# Designing a minibinder against a Roseateles lipoprotein

The target is an ABC-type transport auxiliary lipoprotein family protein from Roseateles.

Target sequence: MLYAGAAALLLGACALGGKTTAAPAVFDLGPALAAERTQAPLVDLQLTEMSAPPWLATPGIAYRLVYLNEFQAQFYRDSRWLAPPAALLSERLRQKVAQGGRNAAGRTVALRLELVEFEQRFSSPTQSEVRVSLRARLGEGAGLTQVFELVKPSPSADAAGAVRAFSEASDQLLTQVLTWTALNGKP

Starting binder sequence: MKKLKLTKKEIEEVKNLVKNGLDMLPSAGGSITELAKFFSLLPLKIRIRVFEELYEIFKKNGEFTSKEEEKKLLEIIKELKKEYKEEEKK

Predicted structure:
């Protein structure tokens, strides 16, 4: 009774205001993990910018408190990406393709990526993981399509821990995409 | 009321929880209600200390917008401590 009444009053009444907040901490995906060597491609890739759903087309770092409301996406107040996640991933993909070298005699094949998920999910205040999902399309016309997804525990249940997990997951997923293009990219 | 005694590991966990909870406040202002929801699965001992640390941060930095807000946070702490004492009797 009293607990429910007190909680209801607090839900309706309290806003924490105050002085001007400090500028947010700004994150990127950091240095790439040491690349495993990949086979030289049989064809060169033509890359376009990765697309994203509207709610990921912002520099906000997305999280969900799944133990409270799995339908509610939220964003950190004081921690942000340097650019929207799809832009960070596009730049990382370009870096990985450059590391793999060129096929001077090869034709180009289009690789299009769509960001599907890029969010942290809390199962408790101290436990979280990140989920990264991409849809890839290789080739022209009716092209080959595949979904790639990966879940990584956060080393800490906060924005900084999520960023580290996102960076690792992103490198692993983009490597999986590039391996898939090497296996399926026929001249 | 006096702060509950915590191990060094628990103190570090509380510091991290407080820092993360502050990062989760909405940009148009936060609410103690949202923080209470976020922390709802923590053991009572840890939850009490998290709110005590938040109180000290807000008091020190002048971040309460009214005496009413300050009073509400103190009441949350008081009710949690009461609940903790009742659990100790079992």
């Amino acid at each position: 009774m009293l607990y429910a009444g007190a909680a209801a009053l607090l839900l309706g009444a309290c806003a924490l205001g105050g002085k001007t907040t400090a500028a947010p901490a700004v994150f990127d995906l950091g240095p790439a993990l040491a690349a495993e060597r990949t086979q030289a491609p049989l064809v060169d890739l033509q890359l376009t910018e990765m697309s994203a759903p509207p709610w990921l087309a912002t520099p906000g770092i997305a999280y969900r408190l799944v133990y409270l409301n799995e339908f509610q996406a939220q964003f950190y107040r004081d921690s942000r990406w340097l650019a929207p996640p799809a832009a960070l991933l596009s730049e990382r993909l370009r870096q990985k393709v450059a590391q793999g070298g060129r096929n001077a005699a090869g034709r180009t094949v289009a690789l299009r990526l769509e960001l599907v998920e890029f969010e942290q999910r809390f199962s408790s205040p101290t436990q979280s993981e990140v989920r990264v999902s991409l849809r890839a399309r290789l080739g022209e016309g009716a092209g080959l399509t595949q979904v790639f997804e990966l879940v990584k525990p956060s080393p800490s249940a906060d924005a900084a821990g999520a960023v580290r997990a996102f960076s690792e997951a992103s490198d692993q997923l983009l490597t999986q995409v590039l391996t898939w293009t090497a296996l399926n990219g026929k001249p | 009321m006096k702060k509950l005694k915590l191990t060094k590991k628990e103190i570090e966990e509380v510091k991290n929880l407080v820092k993360n909870g502050l990062d989760m406040l909405p940009s148009a202002g936060g609410s103690i209600t949202e923080l209470a929801k976020f922390f709802s699965l923590l053991p009572l001992k840890i939850r009490i200390r998290v709110f005590e640390e938040l109180y000290e941060i807000f008091k020190k930095n002048g971040e309460f917008t009214s005496k009413e807000e300050e009073k509400k946070l103190l009441e949350i702490i008081k009710e949690l401590k009461k609940e903790y004492k009742e659990e100790e009797k079992k």

All structures and binding outcomes here are computed predictions, not measurements.

## 1. D23E+L25I

Q: Is complex formation predicted to be favoured or disfavoured by D23E+L25I?

A: Disfavoured, so the starting design remains the incumbent. Binder Asp23, in helix 1, packs against target Tyr76 and Asp78 and hydrogen-bonds along Arg77 to Ser79. Glutamate, perhaps too long, keeps only the unfavourable proximity to Asp78's negative charge. Loop residue 25 stops grazing Arg77, and binder Phe38 leaves target Phe122 as the pose shifts.

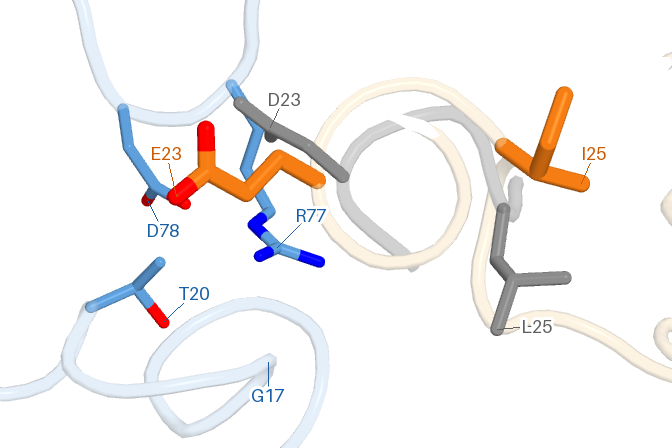
D23E+L25I near target Arg77 and Asp78, with the old binder overlaid on the new pose, old side chains gray, new ones orange and target residues blue. Here and below, any dashes link polar atoms that lie close in one sampled model; the text goes by what most predictions agree on, which may be fewer bonds.

## 2. K37R+E79A

Q: Is the K37R+E79A mutant modelled as a stronger binder than the incumbent, or a weaker one?

A: Neither; it is about equivalent, and the incumbent stays. In helix 2, binder Lys37 rests against target Leu68, whereas arginine only skims Tyr67 and Leu68. In helix 4, E79A removes a faint contact with target Tyr3. Neither original contact appears essential.

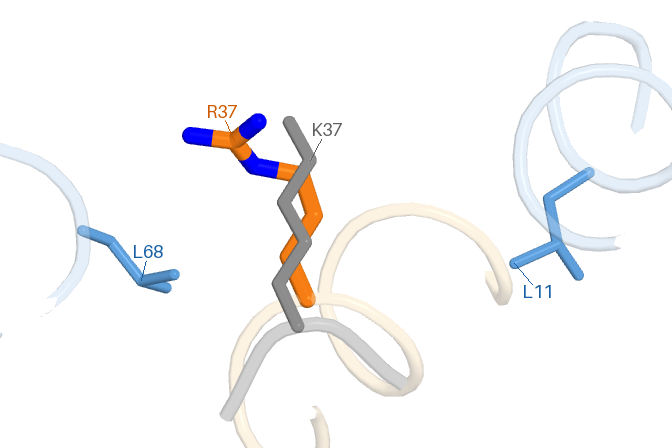
K37R beside target Leu11 and Leu68.

## 3. L22H+L41F

Q: Tell me, does L22H+L41F compromise binding?

A: Yes, predicted binding suffers. In helix 1, His22 keeps leucine's backbone hydrogen bond to target Arg77 and adds packing and further bonding, while binder Glu63 gains a salt bridge there. Loop residue 41 retains target Tyr67 but trades Ser124 for Pro125 in a shifted pose. These contacts do not explain the decline.

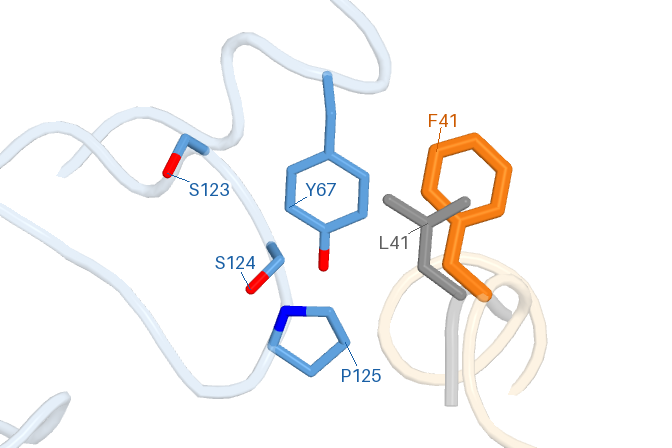
L41F with target Tyr67, Ser124 and Pro125.

## 4. L25W+E63T

Q: Does L25W+E63T favour or disfavour complex formation?

A: Neither; predicted formation is essentially unaffected, and these loop substitutions are not kept. Binder Trp25 only brushes target Arg77, as leucine does, so its large ring apparently finds little use. Position 63 loses glancing contacts with target Gly18 and Lys19. The binder shifts, and its Phe38 parts from target Phe122 without evident cost.

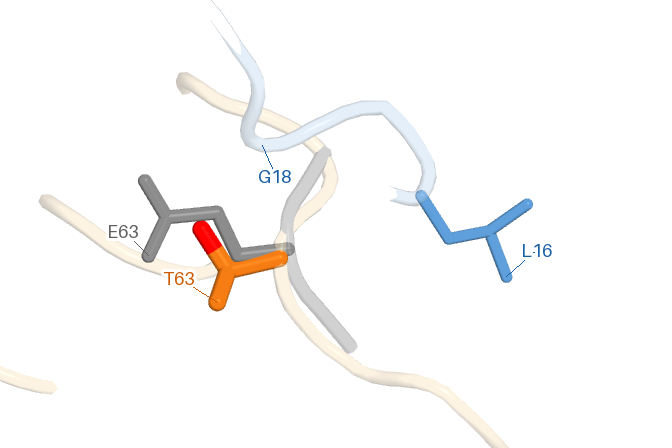
E63T near target Leu16 and Gly18, with the old binder overlaid on the new pose.

## 5. M24V+G30L

Q: Which better describes the M24V+G30L mutant, a stronger binder or a weaker one?

A: Neither; it is expected to bind much like the incumbent, which stays. Binder Met24, in helix 1, nestles among target Tyr63, Tyr76 and Phe122. The shorter valine loses Tyr76, but its backbone hydrogen-bonds to Tyr63. Loop position 30, previously unengaged, bonds backbone to backbone with target Ala15.

In the shifted pose, binder Lys19 gains a salt bridge to target Asp158. Binder Asp23 loses bonds to target Arg77 and Asp78 and settles against the like-charged Asp158. Gains and losses may cancel.

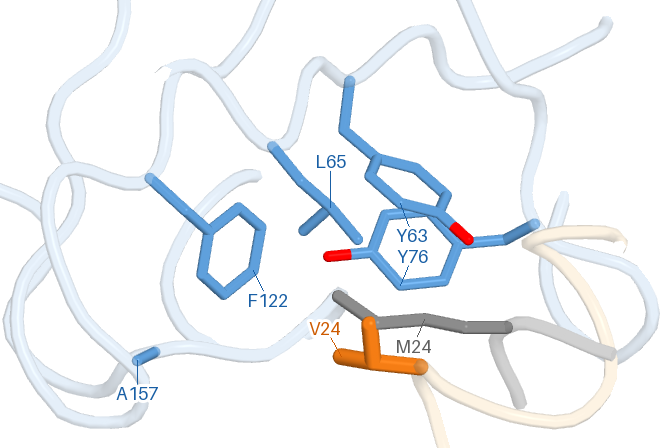
M24V among target Tyr63, Tyr76 and Phe122.

## 6. L17I+D23W

Q: Would you expect L17I+D23W to compromise binding?

A: It does in the prediction, and severely. In the incumbent's helix 1, Leu17 lies against target Pro125 and Thr126, and Asp23 bonds along target Arg77 to Ser79. The mutant cannot be placed reliably, so its contacts are unknown. Tryptophan may be too bulky for that polar site, but isoleucine could also contribute.

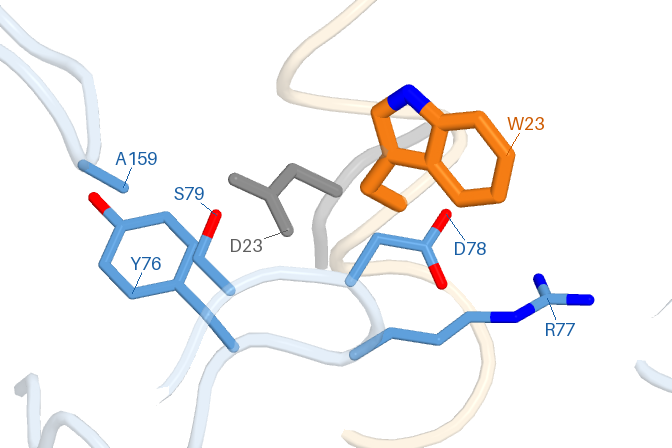
D23W with target Tyr76 through Ser79.

## 7. D23F+S31Y

Q: Is the complex favoured or disfavoured by D23F+S31Y?

A: Strongly disfavoured, as computed. Binder Phe23 still touches target Asp78 but loses aspartate's hydrogen bonds and its packing with Tyr76. The pose moves, separating binder Phe38 from target Phe122. Position 31, in helix 2, has no lasting contact before or after, so the likelier cause is a ring at 23 that cannot replace polar bonds.

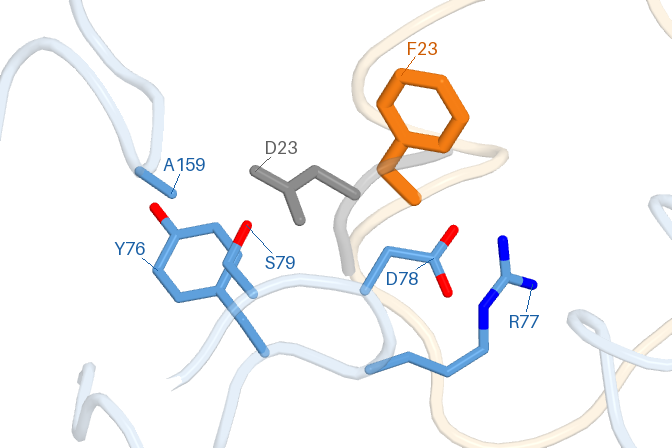
D23F with target Tyr76 through Ser79.

## 8. N20W+T65L

Q: Does N20W+T65L make a stronger binder than the incumbent, or a weaker one?

A: A far weaker one, by prediction. Binder Asn20, in helix 1, hydrogen-bonds to the backbone of target Ala157 and leans on Asp158, while loop residue Thr65 has no stable partner. No trustworthy pose emerges for the mutant. Plausibly, tryptophan cannot fit where the small amide does.

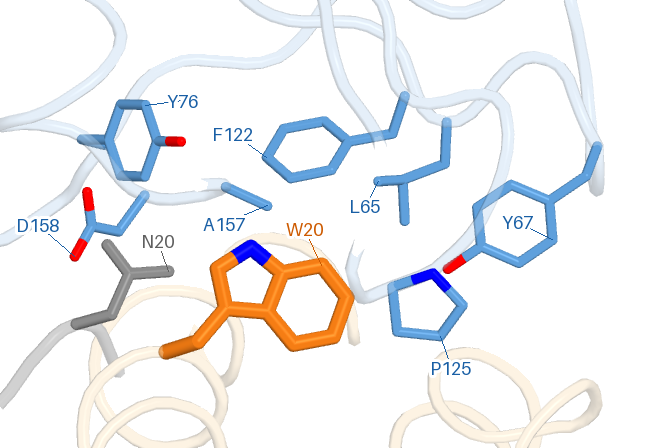
N20W with target Phe122, Ala157 and Asp158.

## 9. L25K+K37L

Q: Can you tell me if L25K+K37L compromises binding?

A: Predicted binding is intact but about the same, so the incumbent stays. Despite a shift in pose, binder Lys25 grazes target Arg77 as leucine does, and Leu37 takes over lysine's packing against target Leu68. That contact probably uses lysine's hydrocarbon stem and has little need of its charge.

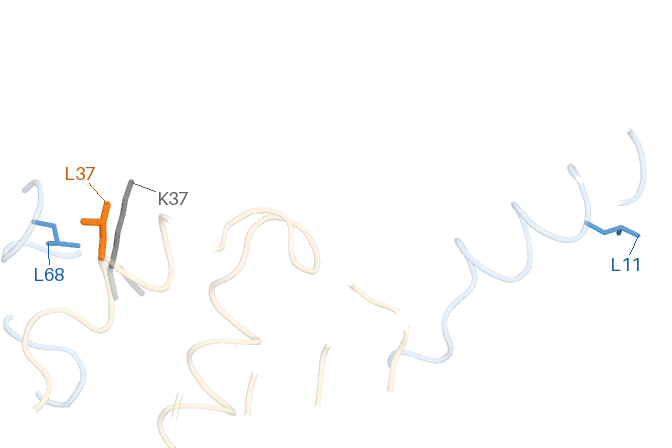
K37L beside target Leu11 and Leu68.

## 10. D23N+E63D

Q: Is complex formation favoured or disfavoured by D23N+E63D?

A: Favoured in the prediction, and this mutant becomes the incumbent. Binder Asn23 keeps the packing with target Tyr76 and Asp78 and the hydrogen bonds along Arg77 to Ser79, except that to Ser79's backbone. Asparagine is about aspartate's size but neutral, so relief of repulsion from Asp78 is the likely benefit. However, the pose shifts and Asp63 drops the faint contacts with target Gly18 and Lys19, so neither substitution earns sole credit.

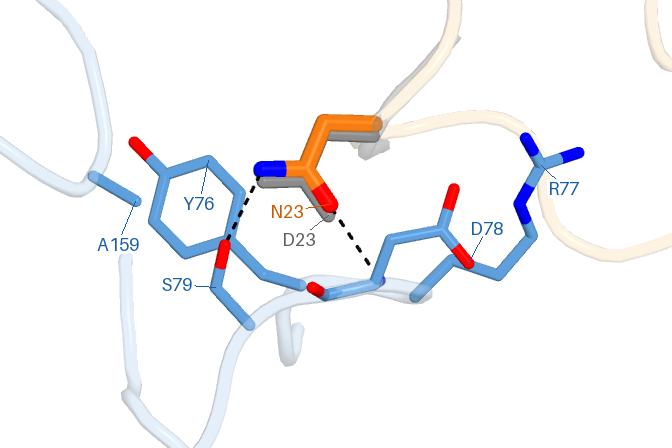
D23N with target Tyr76 through Ser79.

## 11. N20Y+M24F

Q: Which better describes the N20Y+M24F mutant, stronger than the incumbent or weaker?

A: Much weaker in predicted binding. The substitutions replace binder Asn20, which bonds to target Ala157, and the flexible Met24, which fits among target Tyr63, Tyr76 and Phe122. Rigid rings may crowd either site, though the mutant's placement is too uncertain to show this.

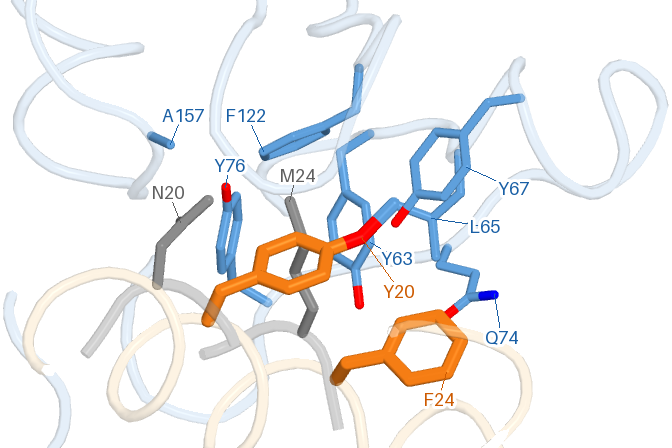
N20Y+M24F with target Tyr63, Tyr76, Phe122 and Ala157.

## 12. N23S+N61S

Q: Tell me, is binding compromised by N23S+N61S?

A: Yes, modelled binding weakens. In a shifted pose, binder Ser23 makes backbone hydrogen bonds with target Arg77 and Asp78 but loses asparagine's packing and its bond to Ser79. Position 61, in helix 3, skims target Lys19 either way. Neutrality at 23 seems insufficient without enough reach.

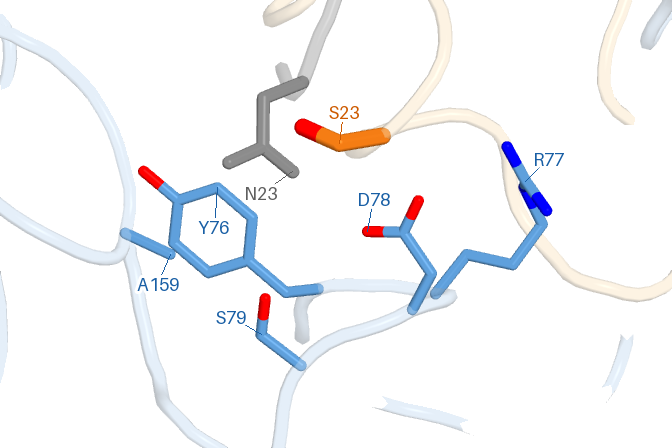
N23S with target Tyr76 through Ser79.

## 13. L17V+L22H

Q: Does L17V+L22H favour or disfavour the complex?

A: It is predicted to disfavour it heavily. The pose changes, and binder Val17 scarcely reaches target Pro125 and Thr126, where leucine packs. Binder His22 hydrogen-bonds to target Arg77, but its backbone bond is gone. Lost hydrophobic packing is a plausible cause, although L22H also appears in mutant 3 and may share the blame.

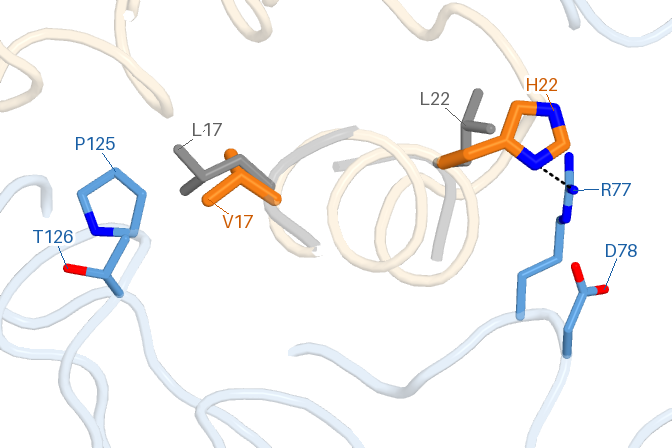
L17V+L22H near target Arg77, Pro125 and Thr126, with the old binder overlaid on the new pose.

## 14. N20I+L25H

Q: Is the N20I+L25H mutant a stronger binder or a weaker one?

A: A much weaker one, as modelled. There is no dependable pose to inspect, but isoleucine's side chain cannot reproduce binder Asn20's hydrogen bond to target Ala157. Binder Leu25 only brushes target Arg77 and is replaced without net cost in mutants 4 and 9, so suspicion falls on position 20.

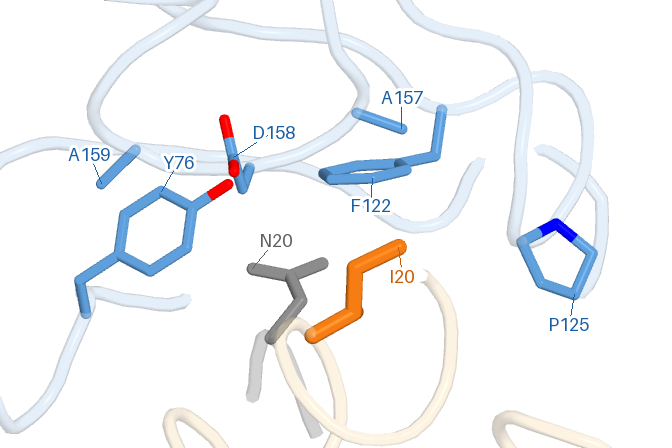
N20I with target Ala157, Asp158 and Ala159.

## 15. N16R+L25Y

Q: Tell me, does N16R+L25Y compromise binding?

A: It doesn't; it strengthens predicted binding, and both substitutions are kept. In helix 1, binder Asn16 has no stable contact, whereas arginine packs against target Asp158, whose opposite charge may help. Binder Tyr25 exchanges leucine's light touch on target Arg77 for a hydrogen bond to Gln74.

As the pose adjusts, binder Asn23 bonds to target Ser79's backbone, and binder Pro26 settles against Arg77, which loses its bond to binder Leu22. Either substitution, or both, could drive the gain.

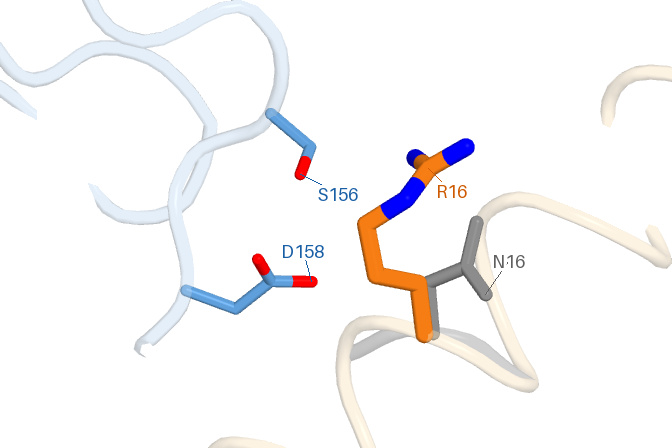
N16R beside target Ser156 and Asp158.

## What this target wants from a binder

The best design carries N16R+D23N+L25Y+E63D. It is predicted to bind far better than the starting design, with a confidently modelled interface.

Final sequence: MKKLKLTKKEIEEVKRLVKNGLNMYPSAGGSITELAKFFSLLPLKIRIRVFEELYEIFKKNGDFTSKEEEKKLLEIIKELKKEYKEEEKK

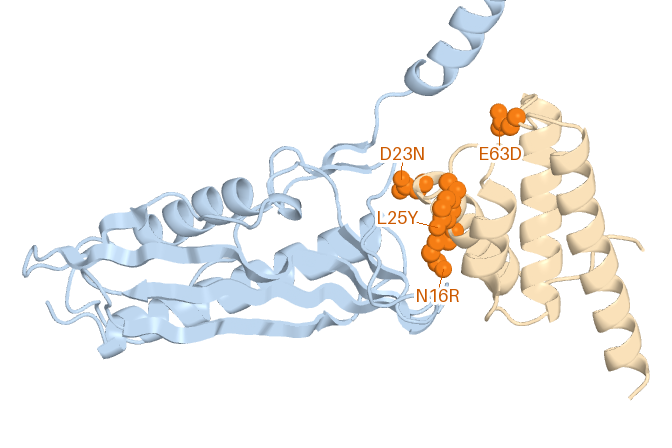
The final complex, with the target pale blue, the binder pale orange and the N16R+D23N+L25Y+E63D side chains as orange spheres.

The predictions favour compact, neutral amides at binder positions 20 and 23. Asn20 bonds to target Ala157's backbone, while Asn23 bonds along target Arg77 to Ser79 without repelling Asp78. They also favour, as a pair, a long, positive Arg16 against target Asp158 and a hydrogen-bonding Tyr25 beside target Gln74.

Hydrophobic packing completes the modelled interface. Binder Leu17 and Leu42 meet target Pro125, and Met24 fits among the target's Tyr63, Tyr76 and Phe122. Binder Phe38 covers target Leu65, Phe122 and Pro125, while Leu41 lies against target Tyr67 and Ser124. Position 37 appears tolerant, accepting lysine, arginine or leucine.

The predictions discourage aromatic residues or isoleucine at 20; acidic, aromatic or very short side chains at 23; beta-branched residues at 17; histidine at 22; and possibly phenylalanine at 24 or 41. Because every mutant pairs two substitutions, each preference at a single position remains an inference.